# Designing a minibinder for a TrmB domain protein

The target is a bacterial transcription regulator TrmB N-terminal domain-containing protein.

Target sequence: MENVKRILAAINIPVPAQAIYVSLLEKGRATARTLALRTGITRTSIYDQVKILRDKGLVTELSVEGKTFFEASDVRQLSALLDEQLEKLTVQKKFLSQNLSSLAQKTRSAQPKVRFFEGQEGVRQLLKDLLWYDDIALHIYWPYEQMLNFLGKEFLLWFSARRAAHGISIQTIWGARPKKVTKNIFIDDGPDVERRILESQQPSPMGYVIYENKVAFISSQKESFGFIVESTEFVALQQMQFDILWKAARKK

Starting binder: MKTEREREVDLLVELQSFALKRAFAFLRAAVKRKRRKSGSRDRSYEIELDPDEIAELLRLVRLVR

In silico complex, binder last:
């Protein structure tokens, strides 16, 4: 019966009502007086708690020879109530994801923060910060071939699968055309990725990823550092500069 | 031989690279100043930047005045 109580708690049934429902499941239908004796709950409280259960469809009322009995409904009602909660939570989580930046501003996260990451594993940890989000867009500028070699193909394959599962889309600028174009270089190649190339004779050894209220900066293999800057103003400026580069970049 | 577009792209990349180098140097110095002592195995540090530091960071990454 602990499993049943956990289910009832998950659908917001108060502890006294849980005790009543479990009593009805274990010992059968009962009057309010019998439920009070079984549970130790006052008769006045029994009526209040049974109302909660009845409103959720977990208990039915029936009349037998002039007496009112309460009976546990079909236990499949618990599954239906769990499905309703799951759907509701899914919708609320999606709303939160879509509004996270606005809500963070309202909670006075006005103090900008910088998180510093050292080495290859540190930069891998930096990229995992993106996976806390659902249904967002990334705006990426980086020397792709250098980043692939630095972070490793296996890590980037793992990351690509996780970001896609989170509904994270990508607009990416490759800072240079790869020296050798093979299938192995195109880890992110689907309808959720838009790629452009900004060819330059002196490509930057550094890159960045813009997401939500953050910009993640990643150095080339040589320096092996990364930073996440959390600042609404900084992100806005960086986004404007990304847009300039994006317009200059070409599909190929 | 470069076209006008190719020259513009090279300039944008050069300015961006310069701005990023300055931003990295500033952030590294800010981390060093604000970092509390931690174990040598801690690979990440979180710091808050004050308004003056944010204003300087924004100035450093701006491509135009």
């Amino acid at each position: 019966m602990e499993n049943v109580k956990r289910i009832l708690a998950a659908i917001n049934i108060p502890v006294p009502a849980q005790a009543i429902y479990v009593s009805l499941l274990e010992k059968g239908r009962a009057t309010a007086r019998t439920l009070a004796l079984r549970t130790g709950i006052t008769r006045t409280s029994i009526y209040d708690q049974v109302k909660i259960l009845r409103d959720k469809g977990l208990v039915t009322e029936l009349s037998v020879e002039g007496k009112t009995f309460f009976e546990a409904s079909d236990v499949r009602q618990l599954s239906a109530l769990l499905d309703e909660q799951l759907e509701k939570l899914t919708v609320q989580k999606k709303f939160l994801s879509q509004n996270l930046s606005s809500l963070a501003q309202k909670t006075r996260s006005a103090q900008p923060k910088v998180r510093f990451f050292e080495g290859q594993e540190g930069v891998r940890q930096l990229l995992k910060d993106l996976l806390w989000y659902d249904d967002i867009a990334l705006h990426i500028y980086w020397p792709y071939e250098q980043m692939l070699n630095f972070l490793g193909k296996e890590f980037l394959l793992w990351f690509s699968a996780r970001r896609a599962a989170h509904g994270i889309s990508i607009q990416t600028i490759w800072g240079a055309r790869p020296k050798k174009v093979t299938k192995n270089i195109f880890i992110d190649d689907g309808p959720d990725v838009e790629r452009r190339i900004l060819e330059s004779q002196q490509p930057s050894p550094m890159g960045y990823v813009i997401y939500e209220n953050k910009v993640a900066f990643i150095s080339s293999q040589k320096e092996s550092f990364g930073f996440i800057v959390e600042s609404t103003e900084f992100v806005a400026l960086q986004q404007m500069q990304f847009d300039i580069l994006w317009k200059a970049a070409r599909k190929k | 031989m470069k076209t006008e577009r190719e020259r513009e792209v090279d300039l944008l990349v050069e300015l961006q690279s310069f701005a990023l180098k300055r931003a990295f140097a500033f952030l590294r110095a800010a981390v060093k100043r604000k970092r509390r002592k931690s174990g040598s195995r801690d690979r990440s540090y979180e710091i808050e930047l004050d308004p003056d530091e944010i204003a300087e960071l924004l100035r450093l990454v701006r491509l135009v005045r």

All structures and outcomes here are computed, so each verdict comes from a model's assessment of the interface and not from an experiment.

## The strand pairing and the aromatic face

What does phenylalanine in place of the binder's Tyr45 do?

Predicted binding is improved, and this design becomes the incumbent, the best so far and the base for further substitutions. Position 45, on the binder's strand, keeps its backbone hydrogen bond with target Phe116 but stops packing against it. Elsewhere, binder Arg62 gains contact with target Leu237. These changes do not clearly explain why removing the hydroxyl helps.

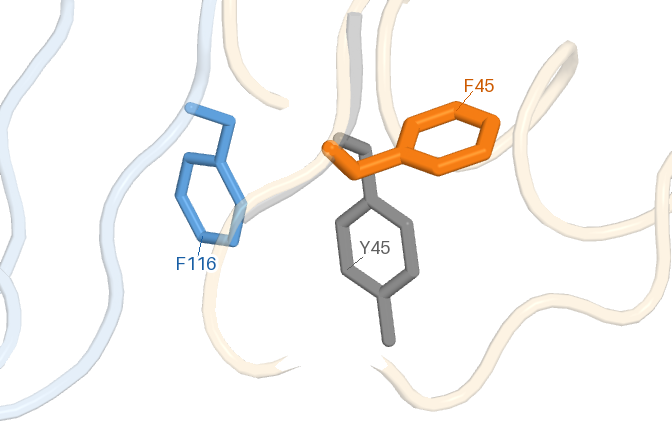
Phenylalanine (orange) in place of Tyr45 (gray), with target Phe116 (blue). Dashes in these pictures mark polar contacts in a single prediction; the discussion ignores those that don't recur across predictions.

What about methionine in place of Phe24, on the binder's first helix?

Predicted affinity falls, so the incumbent stays. The phenylalanine ring lies against target Met206, Phe217, Ile218, Ser219 and Phe227, whereas methionine reaches Met206 and Phe225. The binder also shifts, and its Arg5 loses a hydrogen bond to the backbone of target Ala248. The cost may come from this repositioning as much as from the local packing.

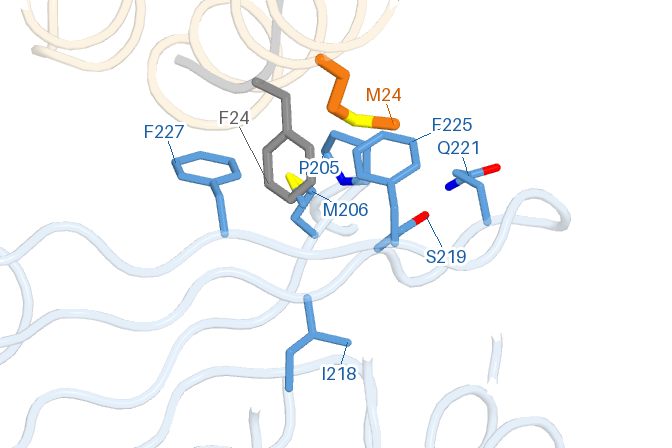
Methionine in place of Phe24, with target Met206, Ile218, Ser219, Phe225 and Phe227.

## The second helix and its neighbors

How does the binder fare with glutamate in place of Asp10, glutamine in place of Glu46, leucine in place of Asp50 and isoleucine in place of Leu57?

Predicted binding is much weaker, and the set is dropped. On the second helix, Leu57 rests against target Val229 and Phe234, while isoleucine, which branches nearer the backbone, finds no lasting partner. Strand position 46 keeps target Arg115 but loses Lys113, along with a negative charge suited to both. Positions 10 and 50 have little contact before or after. The losses at 46 and 57 are plausible causes, though neither is isolated.

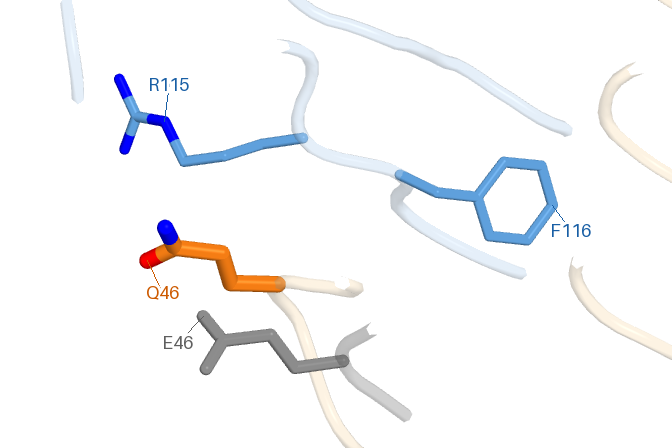
Glutamine in place of Glu46, with target Arg115 and Phe116 and the old binder laid onto the new pose.

What follows from lysine in place of Arg28, valine in place of Ile54 and methionine in place of Leu58?

Predicted binding is essentially unchanged, and the incumbent remains. Like arginine, Lys28 forms a salt bridge with target Glu223 and touches Phe225, although it loses Phe227. On the second helix, Val54 still meets target Pro112, and Met58 still meets target Glu233, Phe234 and Leu237. Similar chemistry appears to do similar work.

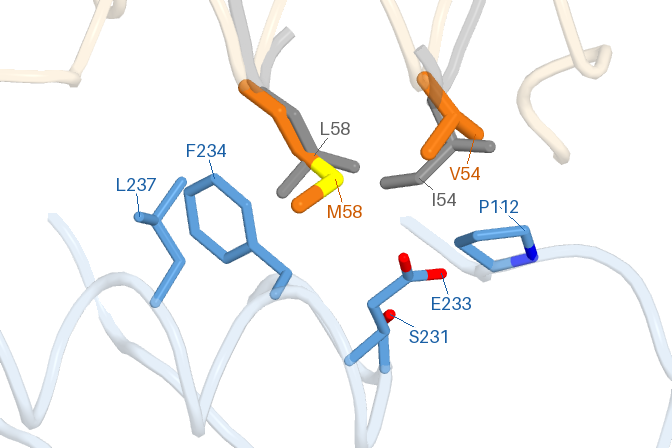
Methionine in place of Leu58 and valine in place of Ile54, with target Pro112, Glu233, Phe234 and Leu237.

And threonine in place of Ile47, isoleucine in place of Leu58 and alanine in place of Val64?

The predicted effect is positive, and all three are carried forward. Thr47 gives up packing against target Val114 but keeps their backbone hydrogen bond, in line with threonine's preference for strands. Ile58 has the same partners as leucine, and Ala64 just brushes target Gln241, where valine has no stable contact. Nearby, binder Leu49 gains packing against target Pro112. No single contact accounts for the gain.

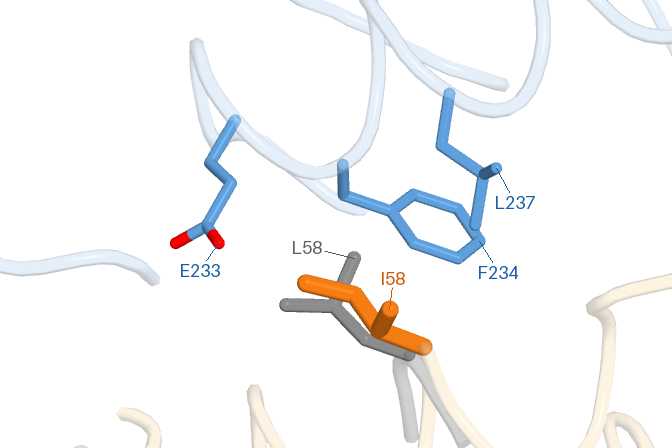
Isoleucine in place of Leu58, with target Glu233, Phe234 and Leu237.

## Along the first helix

What happens with arginine in place of Ser17, methionine in place of Leu27, lysine in place of Arg28 and serine in place of Val31?

Predicted affinity rises, giving a new incumbent. The long Arg17 settles against target Ser204, which serine only grazes. Met27 keeps target Phe227 and trades Phe217 and Val229 for Phe116. Lys28 adds a salt bridge with target Glu118, while Ser31 keeps target Phe116 and exchanges Val114 and Phe227 for Phe225. Added reach and charge pairing may both help, but the credit belongs to the group.

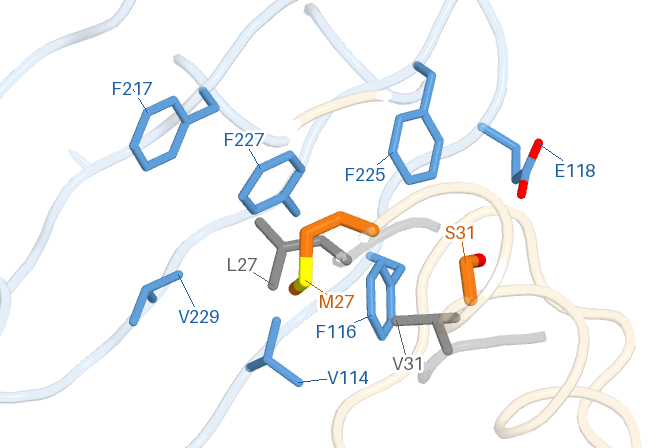
Methionine in place of Leu27 and serine in place of Val31, with target Val114, Phe116, Phe225 and Phe227.

What comes of arginine in place of Lys21, methionine in place of Ala23, leucine in place of Ala30 and leucine in place of Arg65?

Predicted binding is stronger, and all four join the incumbent. Both alanines scarcely reach the target, whereas Met23 nestles among target Phe217, Phe227 and Phe234, and Leu30 lies against target Phe116. At the binder's tail, Leu65 meets target Met240 and Gln241, where arginine has no regular partner. Position 21 still only skims target Met206. Together, the new nonpolar side chains probably cover more of the target's hydrophobic surface.

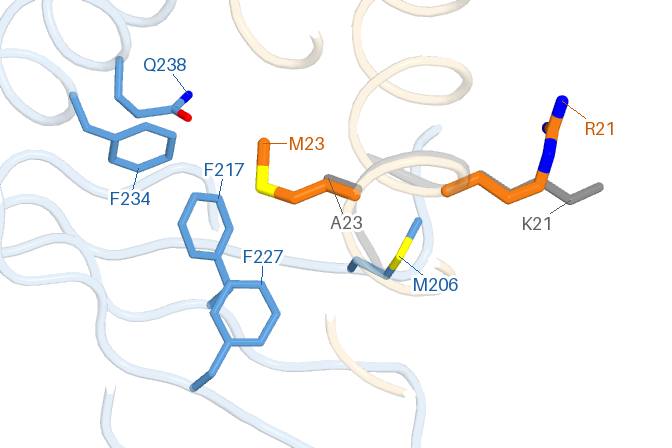
Methionine in place of Ala23 and arginine in place of Lys21, with target Met206, Phe217, Phe227 and Phe234.

How do tyrosine in place of Arg5, tyrosine in place of Val13 and leucine in place of Phe24 compare?

Predicted affinity holds about level, and they are not kept. Tyr5 replaces a like-charge encounter with target Arg250 by a hydrogen bond. Tyr13 leaves target Leu198 and Pro203 but hydrogen bonds to target Tyr141 and the backbone of Gln202 and Ser204. Leu24 loses target Phe217, Ile218 and Phe227. Polar gains may offset lost packing, or each change may matter little.

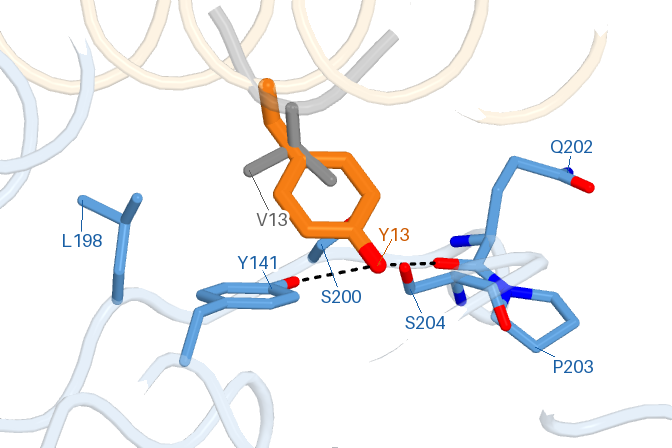
Tyrosine in place of Val13, with target Tyr141, Ser200, Gln202 and Ser204.

What is the effect of phenylalanine in place of Leu20, tyrosine in place of Leu30, aspartate in place of Arg43 and proline in place of Asp50?

Predicted binding is sharply reduced, so the incumbent stands. Phe20 adds target Tyr208 to leucine's partners, Met206 and Phe217, but Tyr30 loses target Phe116. Asp43 loses the backbone hydrogen bond with target Glu118, and loop position 50 remains out of contact. The whole binder shifts too. A loosened strand end and lost packing could both contribute, but this round cannot separate them.

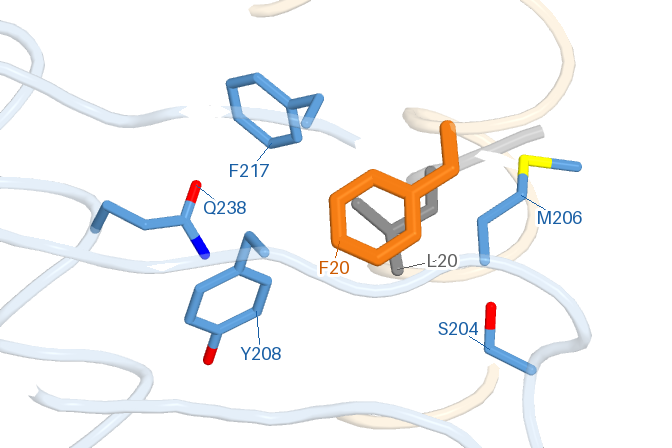
Phenylalanine in place of Leu20, with target Met206, Tyr208 and Phe217.

## The loops and the helix contacts

What does arginine in place of Lys2 do in the binder's opening loop?

The predicted effect is neutral, and lysine stays. Both side chains lie against target Gln201, but only lysine hydrogen bonds to it. That peripheral bond seems to contribute little, as is common where water competes for polar groups.

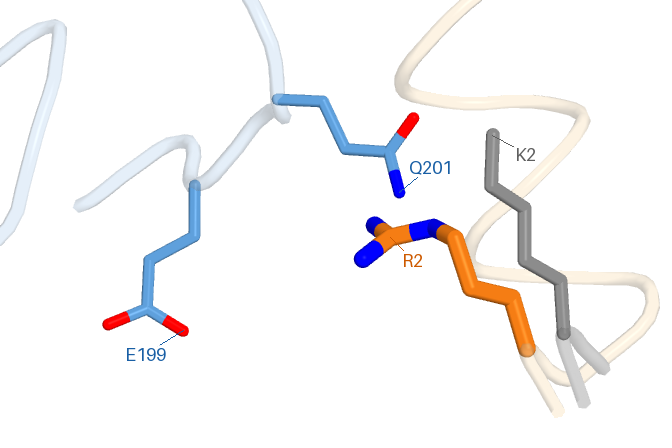
Arginine in place of Lys2, with target Glu199 and Gln201.

What about histidine in place of Leu49, in the loop after the binder's strand?

Predicted affinity falls steeply, and leucine is retained. Leu49 fits against target Pro112, Lys113 and Val114, while its backbone hydrogen bonds to target Gln111 and Pro112. Histidine keeps only the Val114 contact. As the sole substitution, it accounts for the loss, probably because a flat, polar ring sits poorly here and pulls the backbone out of its pairing.

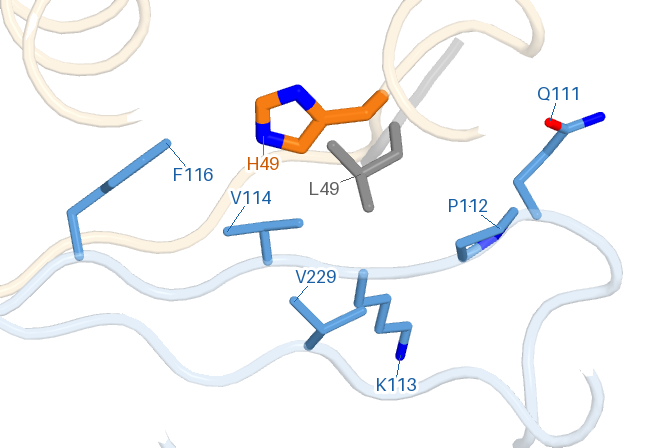
Histidine in place of Leu49, with target Gln111, Pro112, Lys113 and Val114.

How does the design respond to arginine in place of Lys28, isoleucine in place of Leu49 and lysine in place of Leu65?

The predicted effect is negative, and none is adopted. Ile49 preserves the backbone bond with target Pro112 but loses the Gln111 bond and the Val114 packing. The charged Lys65 lets go of target Met240 and Gln241. Arg28 gains salt bridges with target Glu118 and Glu223, apparently too little to compensate.

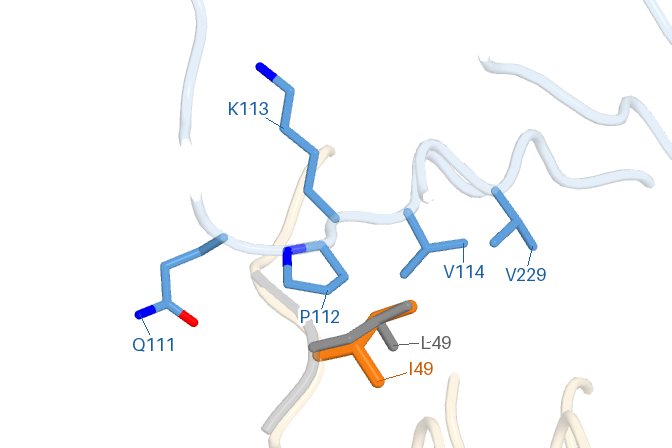
Isoleucine in place of Leu49, with target Gln111, Pro112, Lys113 and Val114.

What changes with alanine in place of Val13, on the first helix?

Predicted binding is about the same, so valine stays. Valine sits against target Leu198, Ser200 and Pro203, while the smaller alanine hardly reaches the first two. Packing at this position therefore seems dispensable.

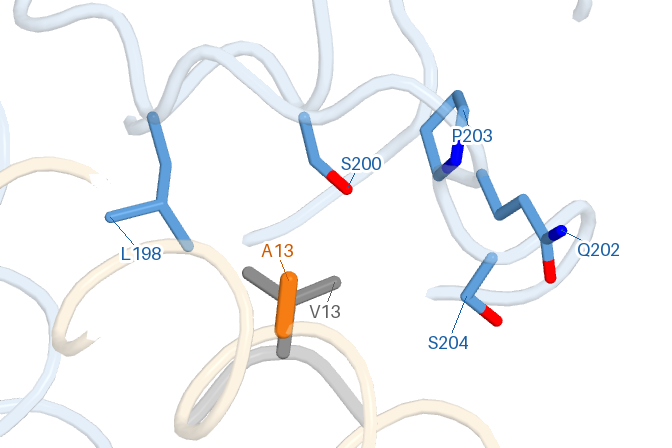
Alanine in place of Val13, with target Leu198, Ser200 and Pro203.

What results from leucine in place of Lys2, glutamate in place of Arg43 and glutamine in place of Leu49?

Predicted binding is weaker, leaving the incumbent in place. Leu2 loses the hydrogen bond to target Gln201, while Glu43 keeps its backbone bond with target Glu118 despite the reversed charge. Gln49 retains contact with target Val114 and the Pro112 backbone bond, but loses the Gln111 bond and packing against Pro112 and Lys113. Given the other rounds at position 49, that substitution is the likeliest cause, though it is not isolated here.

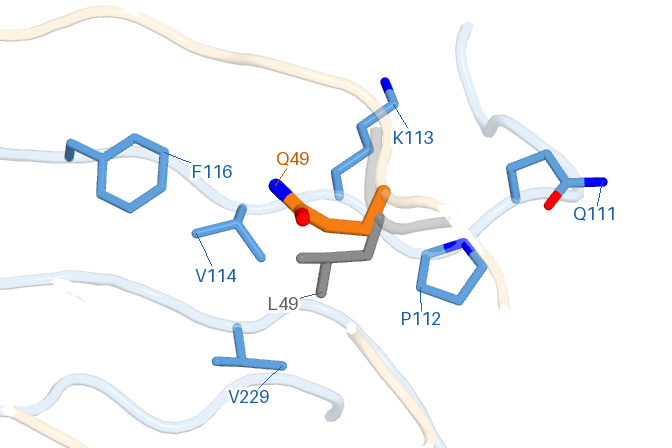
Glutamine in place of Leu49, with target Gln111, Pro112, Lys113 and Val114.

And arginine in place of Phe24, valine in place of Arg43 and leucine in place of Val61?

Predicted affinity is roughly unchanged, and the incumbent is kept. Arg24 leaves the target's phenylalanines but still touches its Met206, reaches Gln221 and hydrogen bonds to Ser219. Val43 maintains the backbone bond with target Glu118, and Leu61 adds target Gln238 to Phe234 and Leu237. The new contacts may make up for the missing ring.

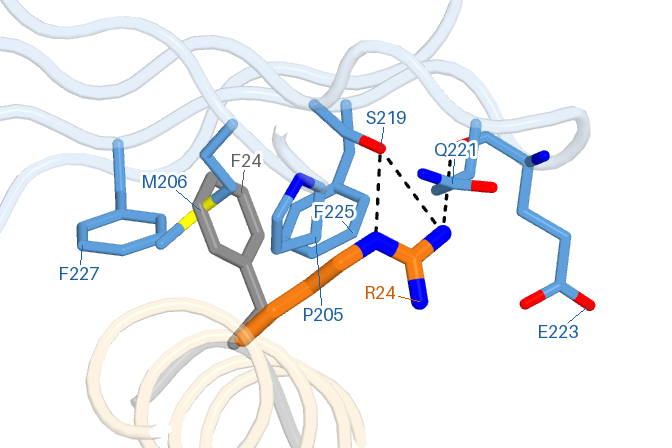
Arginine in place of Phe24, with target Met206, Ser219, Gln221 and Phe225.

## The whole interface

The best design is the incumbent from the seventh round, which also carries the substitutions of the first, fifth and sixth. Its predicted binding is far stronger than that of the starting binder, and its interface is modelled with confidence.

Final binder: MKTEREREVDLLVELQRFALRRMFAFMKALSKRKRRKSGSRDRSFETELDPDEIAELIRLVRLAL

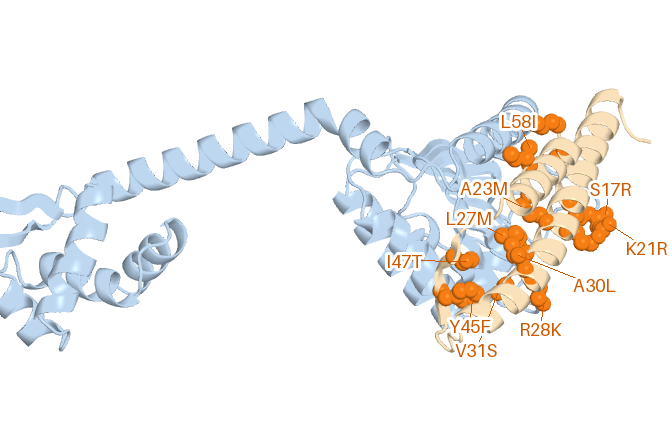
The final complex, with the target in pale blue, the binder in pale orange and side chains that differ from the start as orange spheres.

The predictions favor a binder whose residues 43 to 49 pair, backbone to backbone, with target Glu118, Phe116, Val114 and Pro112. Phenylalanine suits binder position 45, threonine is accepted at 47, and arginine or valine can serve at 43. The clearest preference is for leucine at 49, where designs with histidine, isoleucine or glutamine all lose predicted affinity.

They also favor nonpolar cover over target Phe116, Phe217, Phe227 and Phe234, supplied by binder Met23, Phe24, Met27, Leu30 and Leu57, with Leu65 extending it to target Met240. Most of this evidence comes from grouped substitutions. Binder position 24 accepts leucine or arginine alongside other changes, but methionine alone lowers predicted affinity. Positions 2 and 13 appear more forgiving.

The changes to avoid are those that loosen the strand's ends, shift the binder's pose or strip nonpolar contact from positions 30, 57 and 65. In these predictions, extra hydrogen bonds and salt bridges do not reliably bring stronger binding.